# Side chains at the interface: a minibinder for a RES domain protein

The target is a RES domain-containing protein from Burkholderiaceae, and the sequence here may be one domain of it.

Target: MVPDRVTRAYRFGPPGALIAPDGAMPFWWLYLAFDPDTTVWEARFCQNDLTRPGTFYIDQGAERDGLIATLRFPRPLRLWNLNSDASSKLGIADMLSSPDHEWCQWFGVRLHDAIGLCANASRPDGIVYPSRRHRGRAAIILSSAALESMRAEVRQEHMRFVDHDAYGRLAGDPLLVLPPLASDVPPR

Its site combines exposed strand edges with neighboring helices and loops. We rank variants of a 90-residue minibinder, comparing each with the incumbent, the best design so far.

Starting binder: VIIEDPSVEEFFEAFFDEVEALGLEDPDDILEFLVEFLARNFEMGQVTSSDSPDGDGLELFFLLLRDPDDPDVLRLRPFDGDDDDVVVRF

The two are predicted to dock like this:
């Protein structure tokens, strides 16, 4: 139900230098959002159409095979919030949102180490950071240690993306267009 | 929705005061100092996300893709559109 492990690192690491040849990691993060709309944008079940500014489209694979998963935690989470006005004023939010993952991955190592120094009663379960793709919203990284500590009590359920209210909101949006032709999409 | 602890604002004010006093200007130095400052001040800067009003616990969301060739396989859809899908075993 809840993921046992992941085989790839993402924005907050660990960096590739710390991943064993068989894919074993010293730690990992589970990426979550407070609302399903943020997940849909963050994980690109939909995205802006770069060929037609001001419009967006829904990924066809997501319509066919996509699921929105819900995790229900048995207790409140202790989260360090990096999505604040103060963080934005110092440019920290910009660095955490950078497409350059290498810096973020080493910052993730420092976060992991700092969490490990906390007494159990004060130990944060994860971090809140600004959503890159759903501006004005937040995303969460949940530490693998926190997830492991709650694994037996965390409940998971899911439903098809197309059956979810989040899909209905996108499908009724007048800015929705058909996906662009692959030849029209700029290279990465 | 994030329920912010009032101590988060105090944490960042104290952090930025020290950044200014130390003359740190390089973003990498500032972020490295942030991690050290966190380690000193664990009880400041933490945000507690509370249960829903109906007492059902905290709900958080992520995305999966059903494998079209094997209905018993689900793939984790990562939050960074630059990464490939990851097969996760449950």
């Amino acid at each position: 139900m809840v993921p046992d492990r992941v085989t790839r690192a993402y924005r907050f690491g660990p960096p590739g230098a710390l991943i064993a040849p068989d894919g074993a990691m010293p730690f990992w993060w589970l990426y979550l959002a407070f609302d399903p709309d943020t997940t849909v944008w963050e994980a690109r079940f939909c995205q802006n159409d770069l060929t037609r500014p001001g419009t967006f489209y829904i990924d066809q694979g997501a319509e066919r095979d996509g699921l929105i998963a819900t995790l229900r935690f048995p207790r409140p989470l202790r989260l360090w919030n990096l999505n604040s006005d103060a963080s934005s004023k110092l440019g920290i939010a910009d660095m955490l949102s950078s497409p350059d993952h290498e810096w973020c991955q080493w910052f993730g190592v420092r976060l992991h180490d700092a969490i490990g120094l906390c007494a159990n009663a004060s130990r944060p379960d994860g971090i809140v950071y600004p959503s890159r793709r759903h501006r004005g919203r937040a995303a969460i990284i949940l530490s693998s240690a926190a997830l492991e500590s709650m694994r037996a009590e965390v409940r998971q359920e899911h439903m098809r993306f197309v059956d979810h209210d989040a899909y209905g909101r996108l499908a009724g949006d007048p800015l929705l267009v058909l996906p662009p032709l692959a030849s029209d999409v700029p290279p990465r | 929705v994030i329920i912010e602890d009032p101590s988060v604002e105090e944490f960042f004010e104290a952090f930025f005061d020290e950044v200014e006093a130390l003359g740190l200007e390089d973003p990498d130095d500032i972020l490295e100092f942030l991690v050290e400052f966190l380690a000193r001040n664990f009880e400041m800067g933490q945000v507690t996300s509370s249960d829903s009003p109906d007492g059902d616990g905290l709900e958080l969301f992520f995305l999966l893709l059903r494998d079209p060739d094997d209905p018993d396989v689900l793939r984790l859809r990562p939050f960074d559109g630059d990464d490939d899908d990851v097969v996760v075993r449950f």

Every structure and every change in binding described here is computed, not measured.

## Strands 3 and 4 and the C-terminal loop

Problem: Binder E59, in strand 3, lies against target T70 and forms a salt bridge with R72. Does E59Y strengthen or weaken the complex?

Solution: It is predicted to weaken it. The binder adopts a different pose, with Y59 beside target A33, F34 and P36. Tyrosine cannot replace the charge pair, which may help hold the strand in register.

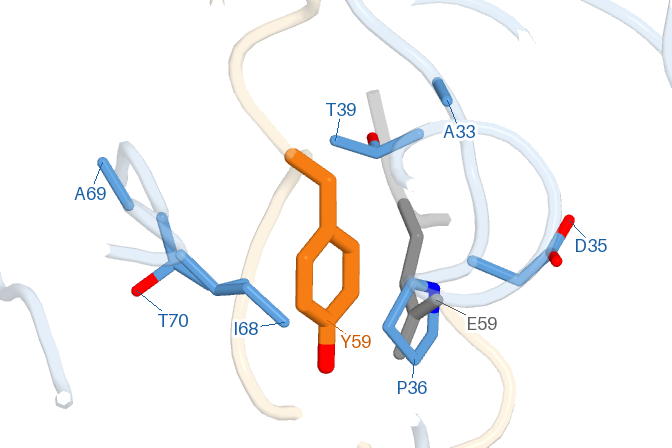
E59Y, with the old binder laid onto the new pose: old side chain gray, new one orange, and target residues including A33, P36 and I68 blue. Only one of the repeated predictions is pictured each time, with dashes for its possible hydrogen bonds; only those that persist from model to model count as bonds in the text.

Problem: Binder F79, in the C-terminal loop, nestles among target Y31, L32, A33, T39, E42, A43 and A139. Is the binder improved by F79V?

Solution: It appears not; predicted binding is far worse. The variant cannot be placed reliably on the target. Valine is probably too short to fill this pocket.

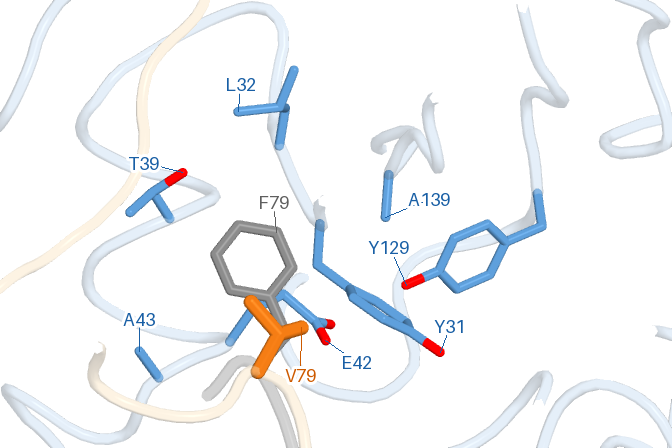
F79V among target residues including Y31, T39 and A43.

Problem: Binder F61, in strand 3, pairs its backbone with target A33 and touches F34, D35, P36 and T70. Is F61W worth making?

Solution: Not for binding; little change is expected. Tryptophan keeps those contacts and hydrogen-bonds to T70, but the pose shifts, drawing binder F12 and F16 away from target A86 and L90. Gains and losses may cancel.

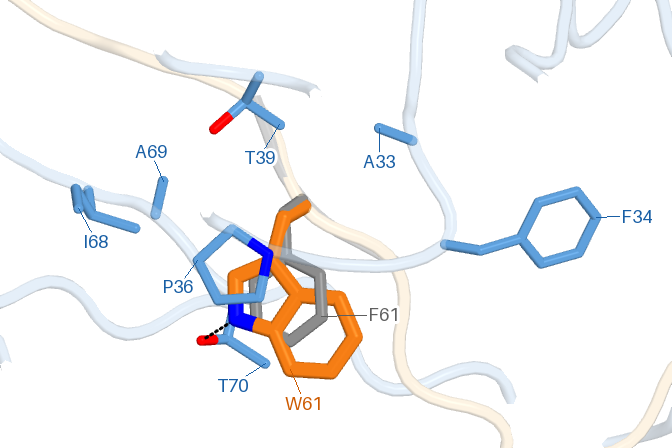
F61W beside target F34, P36 and T70.

Problem: Binder V88, near the C-terminus, rests on target P3. Does the V88I variant hold on more tightly?

Solution: Seemingly not; its predicted grip stays similar. Isoleucine rests on the same proline, and its extra carbon finds no new partner.

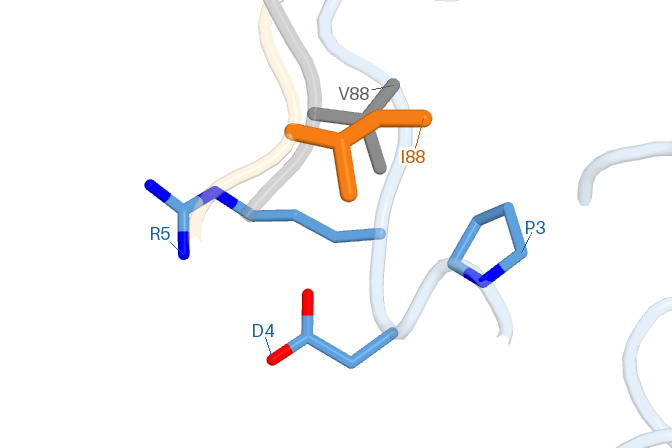
V88I near target P3, D4 and R5.

Problem: Binder L74, in strand 4, leans on target L67. Does L74S strengthen or weaken the complex?

Solution: The modelled complex weakens. Serine hardly reaches L67, and the pose shifts. A small polar group is probably a poor substitute in a contact between leucines.

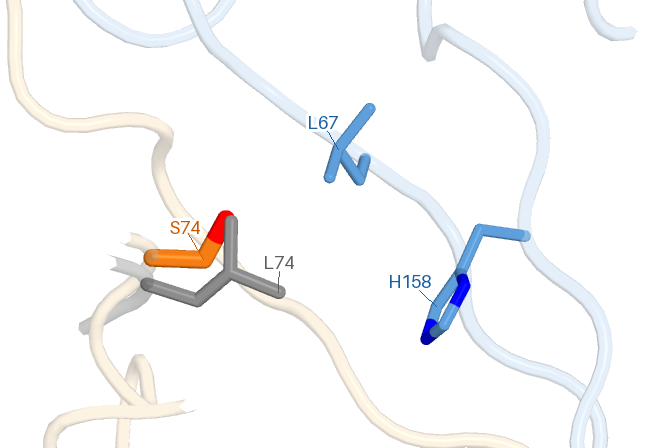
L74S beside target L67 and H158.

Problem: The backbone of binder G81, in the C-terminal loop, hydrogen-bonds to target R44. Is the binder improved by G81W?

Solution: It appears not; predicted binding hardly moves. That bond goes, and tryptophan only brushes target R8, E42 and R133. Bulk seems to earn little without a snug fit.

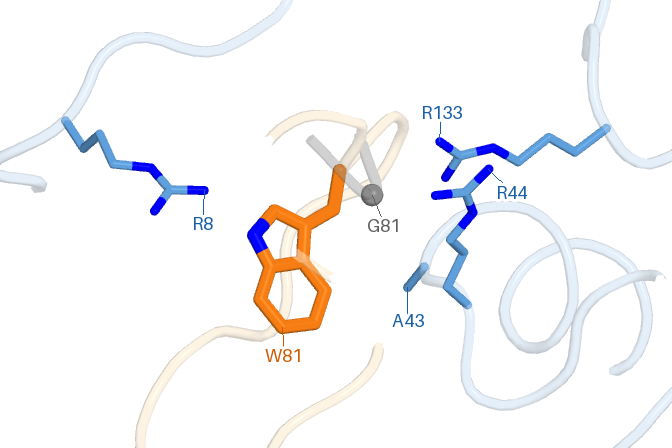
G81W near target R8, R44 and R133.

## The helices, strand 3 and the loop leading into it

Problem: Binder D56, in the loop before strand 3, just grazes target R72. Is D56A worthwhile?

Solution: Not for binding, which is expected to stay level. Alanine makes only glancing contact with target F73, suggesting that the charge contributes little here.

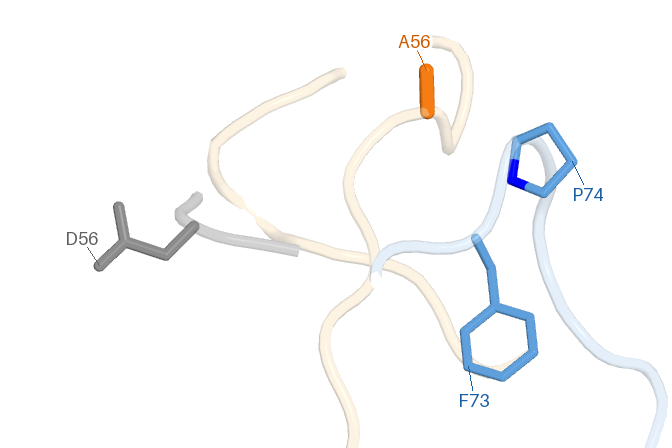
D56A near target F73 and P74, with the old binder laid onto the new pose.

Problem: Binder F16, in helix 1, sits against target L90. Does the F16L variant grip more tightly?

Solution: Seemingly not; its computed grip is much the same. Leucine has no lasting contact with the target, but binder M44 now meets target W80 and P124, which may compensate.

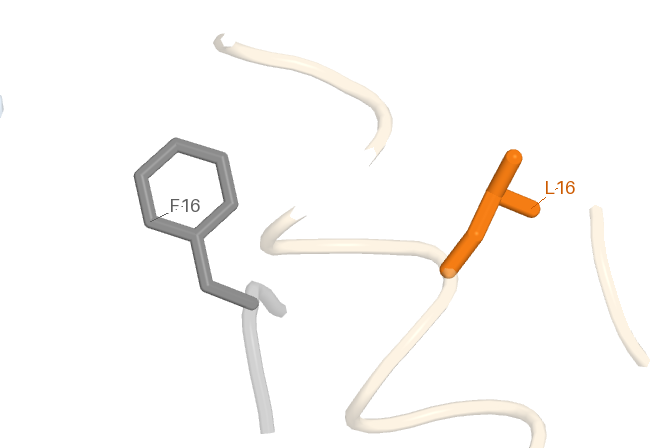
F16L, with the old binder laid onto the new pose and no target residue close enough to draw.

Problem: Binder I30, in helix 2, has no consistent target contact. Does I30V strengthen or weaken the complex?

Solution: Neither, by prediction. Valine also stays clear of the target, so this small trim probably matters little to the interface.

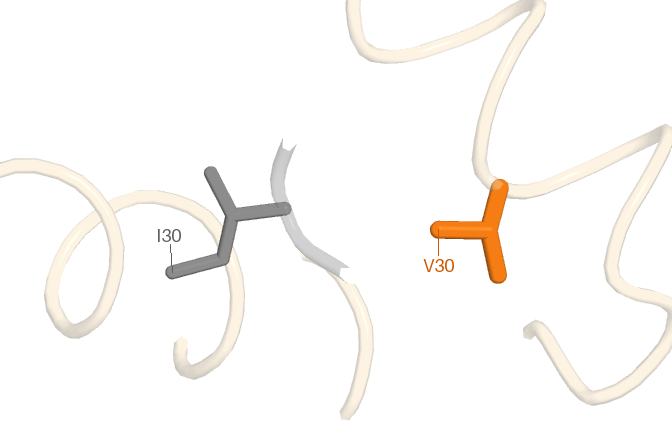
I30V, with the old binder laid onto the new pose and no target residue within drawing range.

Problem: Binder L64, in strand 3, pairs its backbone with target L67 and fits against L67 and A69. Does L64F improve the binder?

Solution: It appears not; predicted binding worsens. No dependable pose emerges, so we can only suspect that the ring is too bulky for this spot. The starting design is still the incumbent.

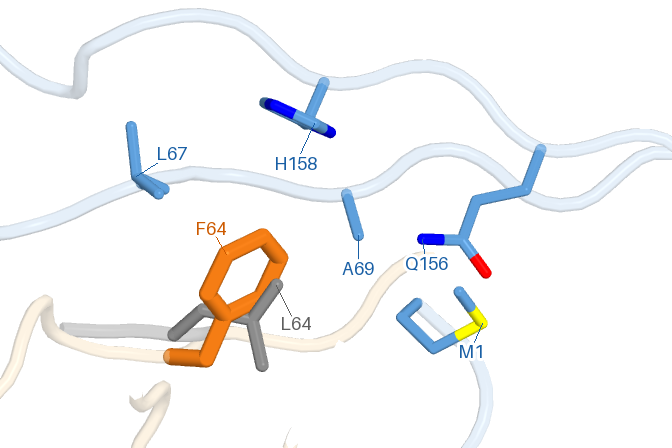
L64F beside target L67, A69 and H158.

## Strand 2, the N-terminal region and outlying loops

Problem: Binder S49, in strand 2, lightly touches target F34 and L77. Is S49V worth making?

Solution: Probably, yes; a gain in binding is predicted. Valine settles against target F34 and L79, and its backbone pairs with L77. A branched, nonpolar side chain likely suits both the strand and this greasy patch. The variant becomes the incumbent.

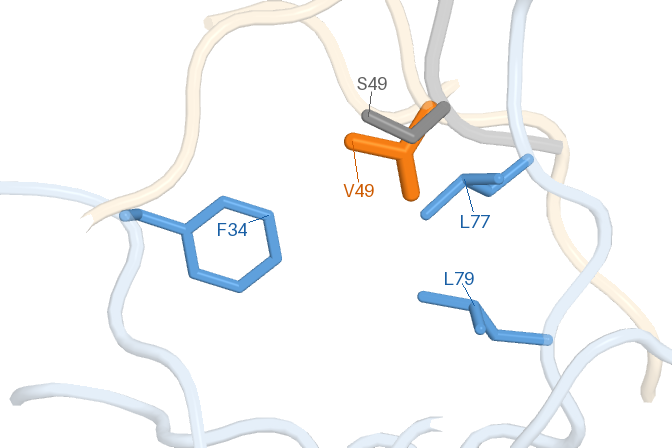
S49V beside target F34, L77 and L79.

Problem: Binder V8, in helix 1, presses against target N81. Does the V8T variant hold on more tightly?

Solution: Seemingly yes; its predicted grip tightens. Threonine hydrogen-bonds to N81, plausibly giving that amide a polar partner while keeping valine's shape. V8T joins S49V in the incumbent.

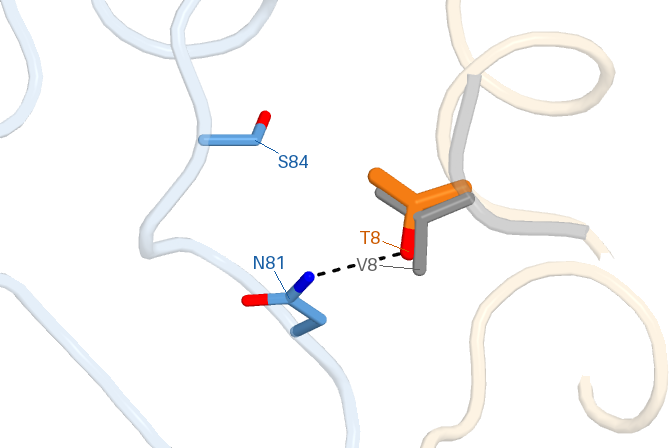
V8T near target N81 and S84.

Problem: Binder G57, just before strand 3, skims target F73, P74 and R75. Does G57L strengthen or weaken the complex?

Solution: The prediction is a weaker complex. Leucine merely grazes F73, and the contacts offer no clear explanation. The loop may need backbone angles that glycine adopts more easily.

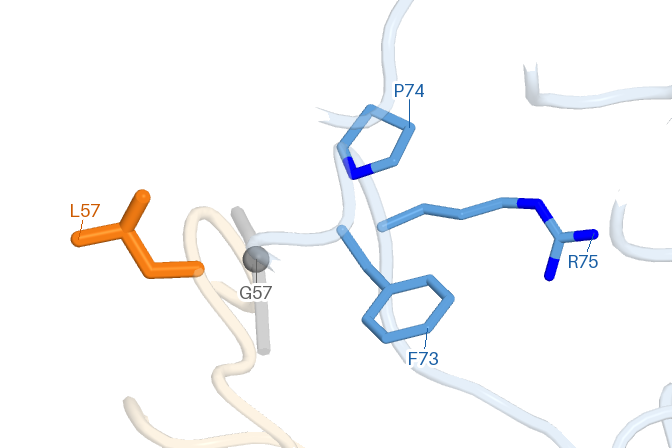
G57L near target F73, P74 and R75.

Problem: Binder R89, near the C-terminus, scarcely reaches target M1. Is the binder improved by R89K?

Solution: It appears not; computed binding stays about the same. Lysine keeps the positive charge and makes no persistent contact, as suits a seemingly peripheral position.

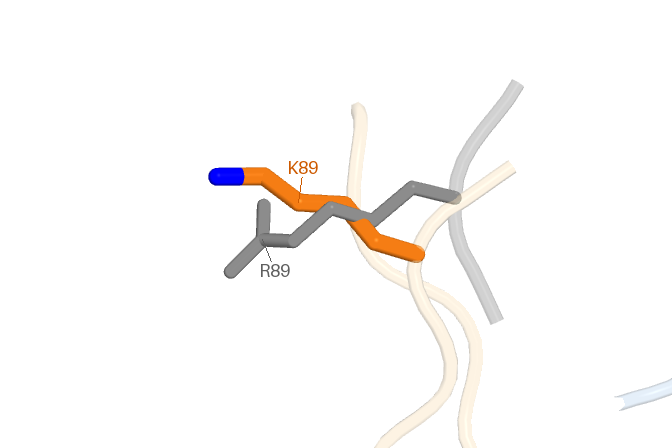
R89K, with no target residue close enough to draw.

Problem: Binder I3, in strand 1, makes no stable contact with the target. Is I3V a step worth taking?

Solution: Probably not; binding is predicted to fall. Valine makes no stable contact either, so direct contacts do not explain the result. An effect on the binder's own packing is possible.

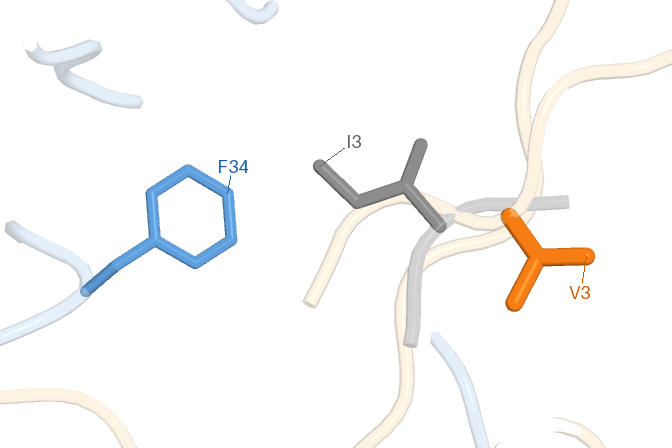
I3V near target F34.

## Around target W80, F73 and F45

Problem: Binder F42, in the loop after helix 2, lies against target W80, C118 and S122. Does the F42P variant grip more tightly?

Solution: Seemingly yes; modelled binding improves. Proline still touches C118 and S122, and its backbone now hydrogen-bonds to W80. Its constrained ring may set the loop up for that bond. The incumbent takes on F42P.

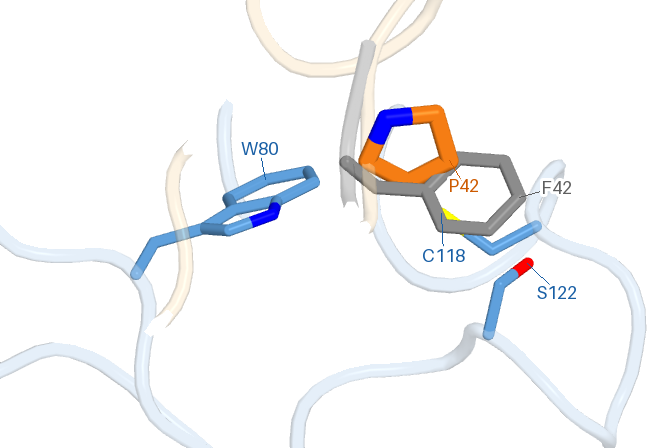
F42P beside target W80, C118 and S122.

Problem: Binder L60, in strand 3, pairs its backbone with target L71 and tucks among L32, F34, F73 and I140. Does L60F strengthen or weaken the complex?

Solution: It is predicted to weaken it greatly. Phenylalanine keeps these contacts and reaches target L77, but binder L58 loses both its contact with L77 and its backbone bond to target F73. The larger ring probably pries the neighboring stretch of strand away.

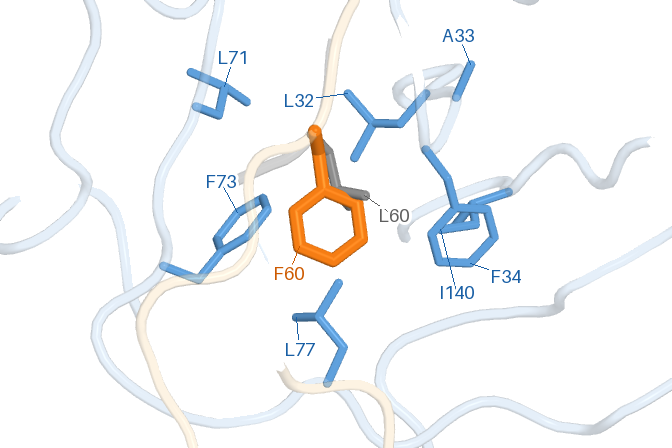
L60F among target L32, F34, F73, L77 and I140.

Problem: Binder R77, in the C-terminal loop, hydrogen-bonds to the backbone of target A43 and R44 and rests on A43 and F45. Does R77Q improve the binder?

Solution: It appears not; predicted binding is similar. Glutamine only brushes A43 and F45, but binder D80 gains a salt bridge to target R8 and binder P78 meets target Y31. The loop may recover nearby what it loses here.

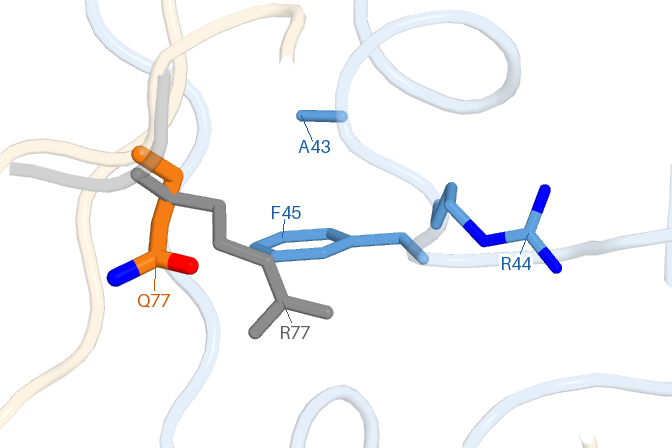
R77Q beside target A43, R44 and F45.

## What this target wants

The best design carries the mutations S49V, V8T and F42P, and its predicted binding ranks far above that of the start.

Final binder: VIIEDPSTEEFFEAFFDEVEALGLEDPDDILEFLVEFLARNPEMGQVTVSDSPDGDGLELFFLLLRDPDDPDVLRLRPFDGDDDDVVVRF

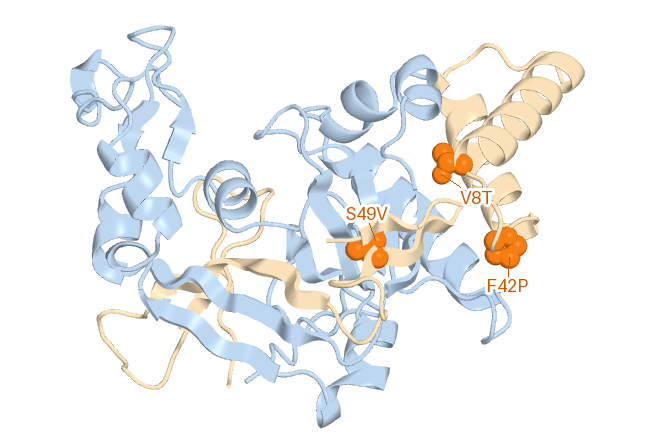
The final complex, target pale blue and binder pale orange, with side chains that differ from the start as orange spheres.

The predictions favor a binder whose strand 3 pairs along the target from D65 to F73, with closely fitted side chains. That means leucine rather than phenylalanine at binder positions 60 and 64, and glutamate at 59, facing target R72. Binder position 61 accepts either phenylalanine or tryptophan. Beyond that strand, they favor binder F79 filling its pocket and a nonpolar L74 against target L67.

Along target L77 to N81, they favor compact residues that support hydrogen bonding: binder V49 on the nonpolar patch, T8 facing the asparagine and P42 beside the tryptophan.

The changes to avoid, on these predictions, are shrinking binder F79 or L74, crowding the strand leucines, and trading the charge at E59 for a ring. Binder G57 and I3 are also best kept, although they have little or no contact with the target. The mutations tried at binder positions 16, 30, 56, 77, 81, 88 and 89 leave predicted binding about level. A new contact seems to pay only when the surrounding interface can accommodate it.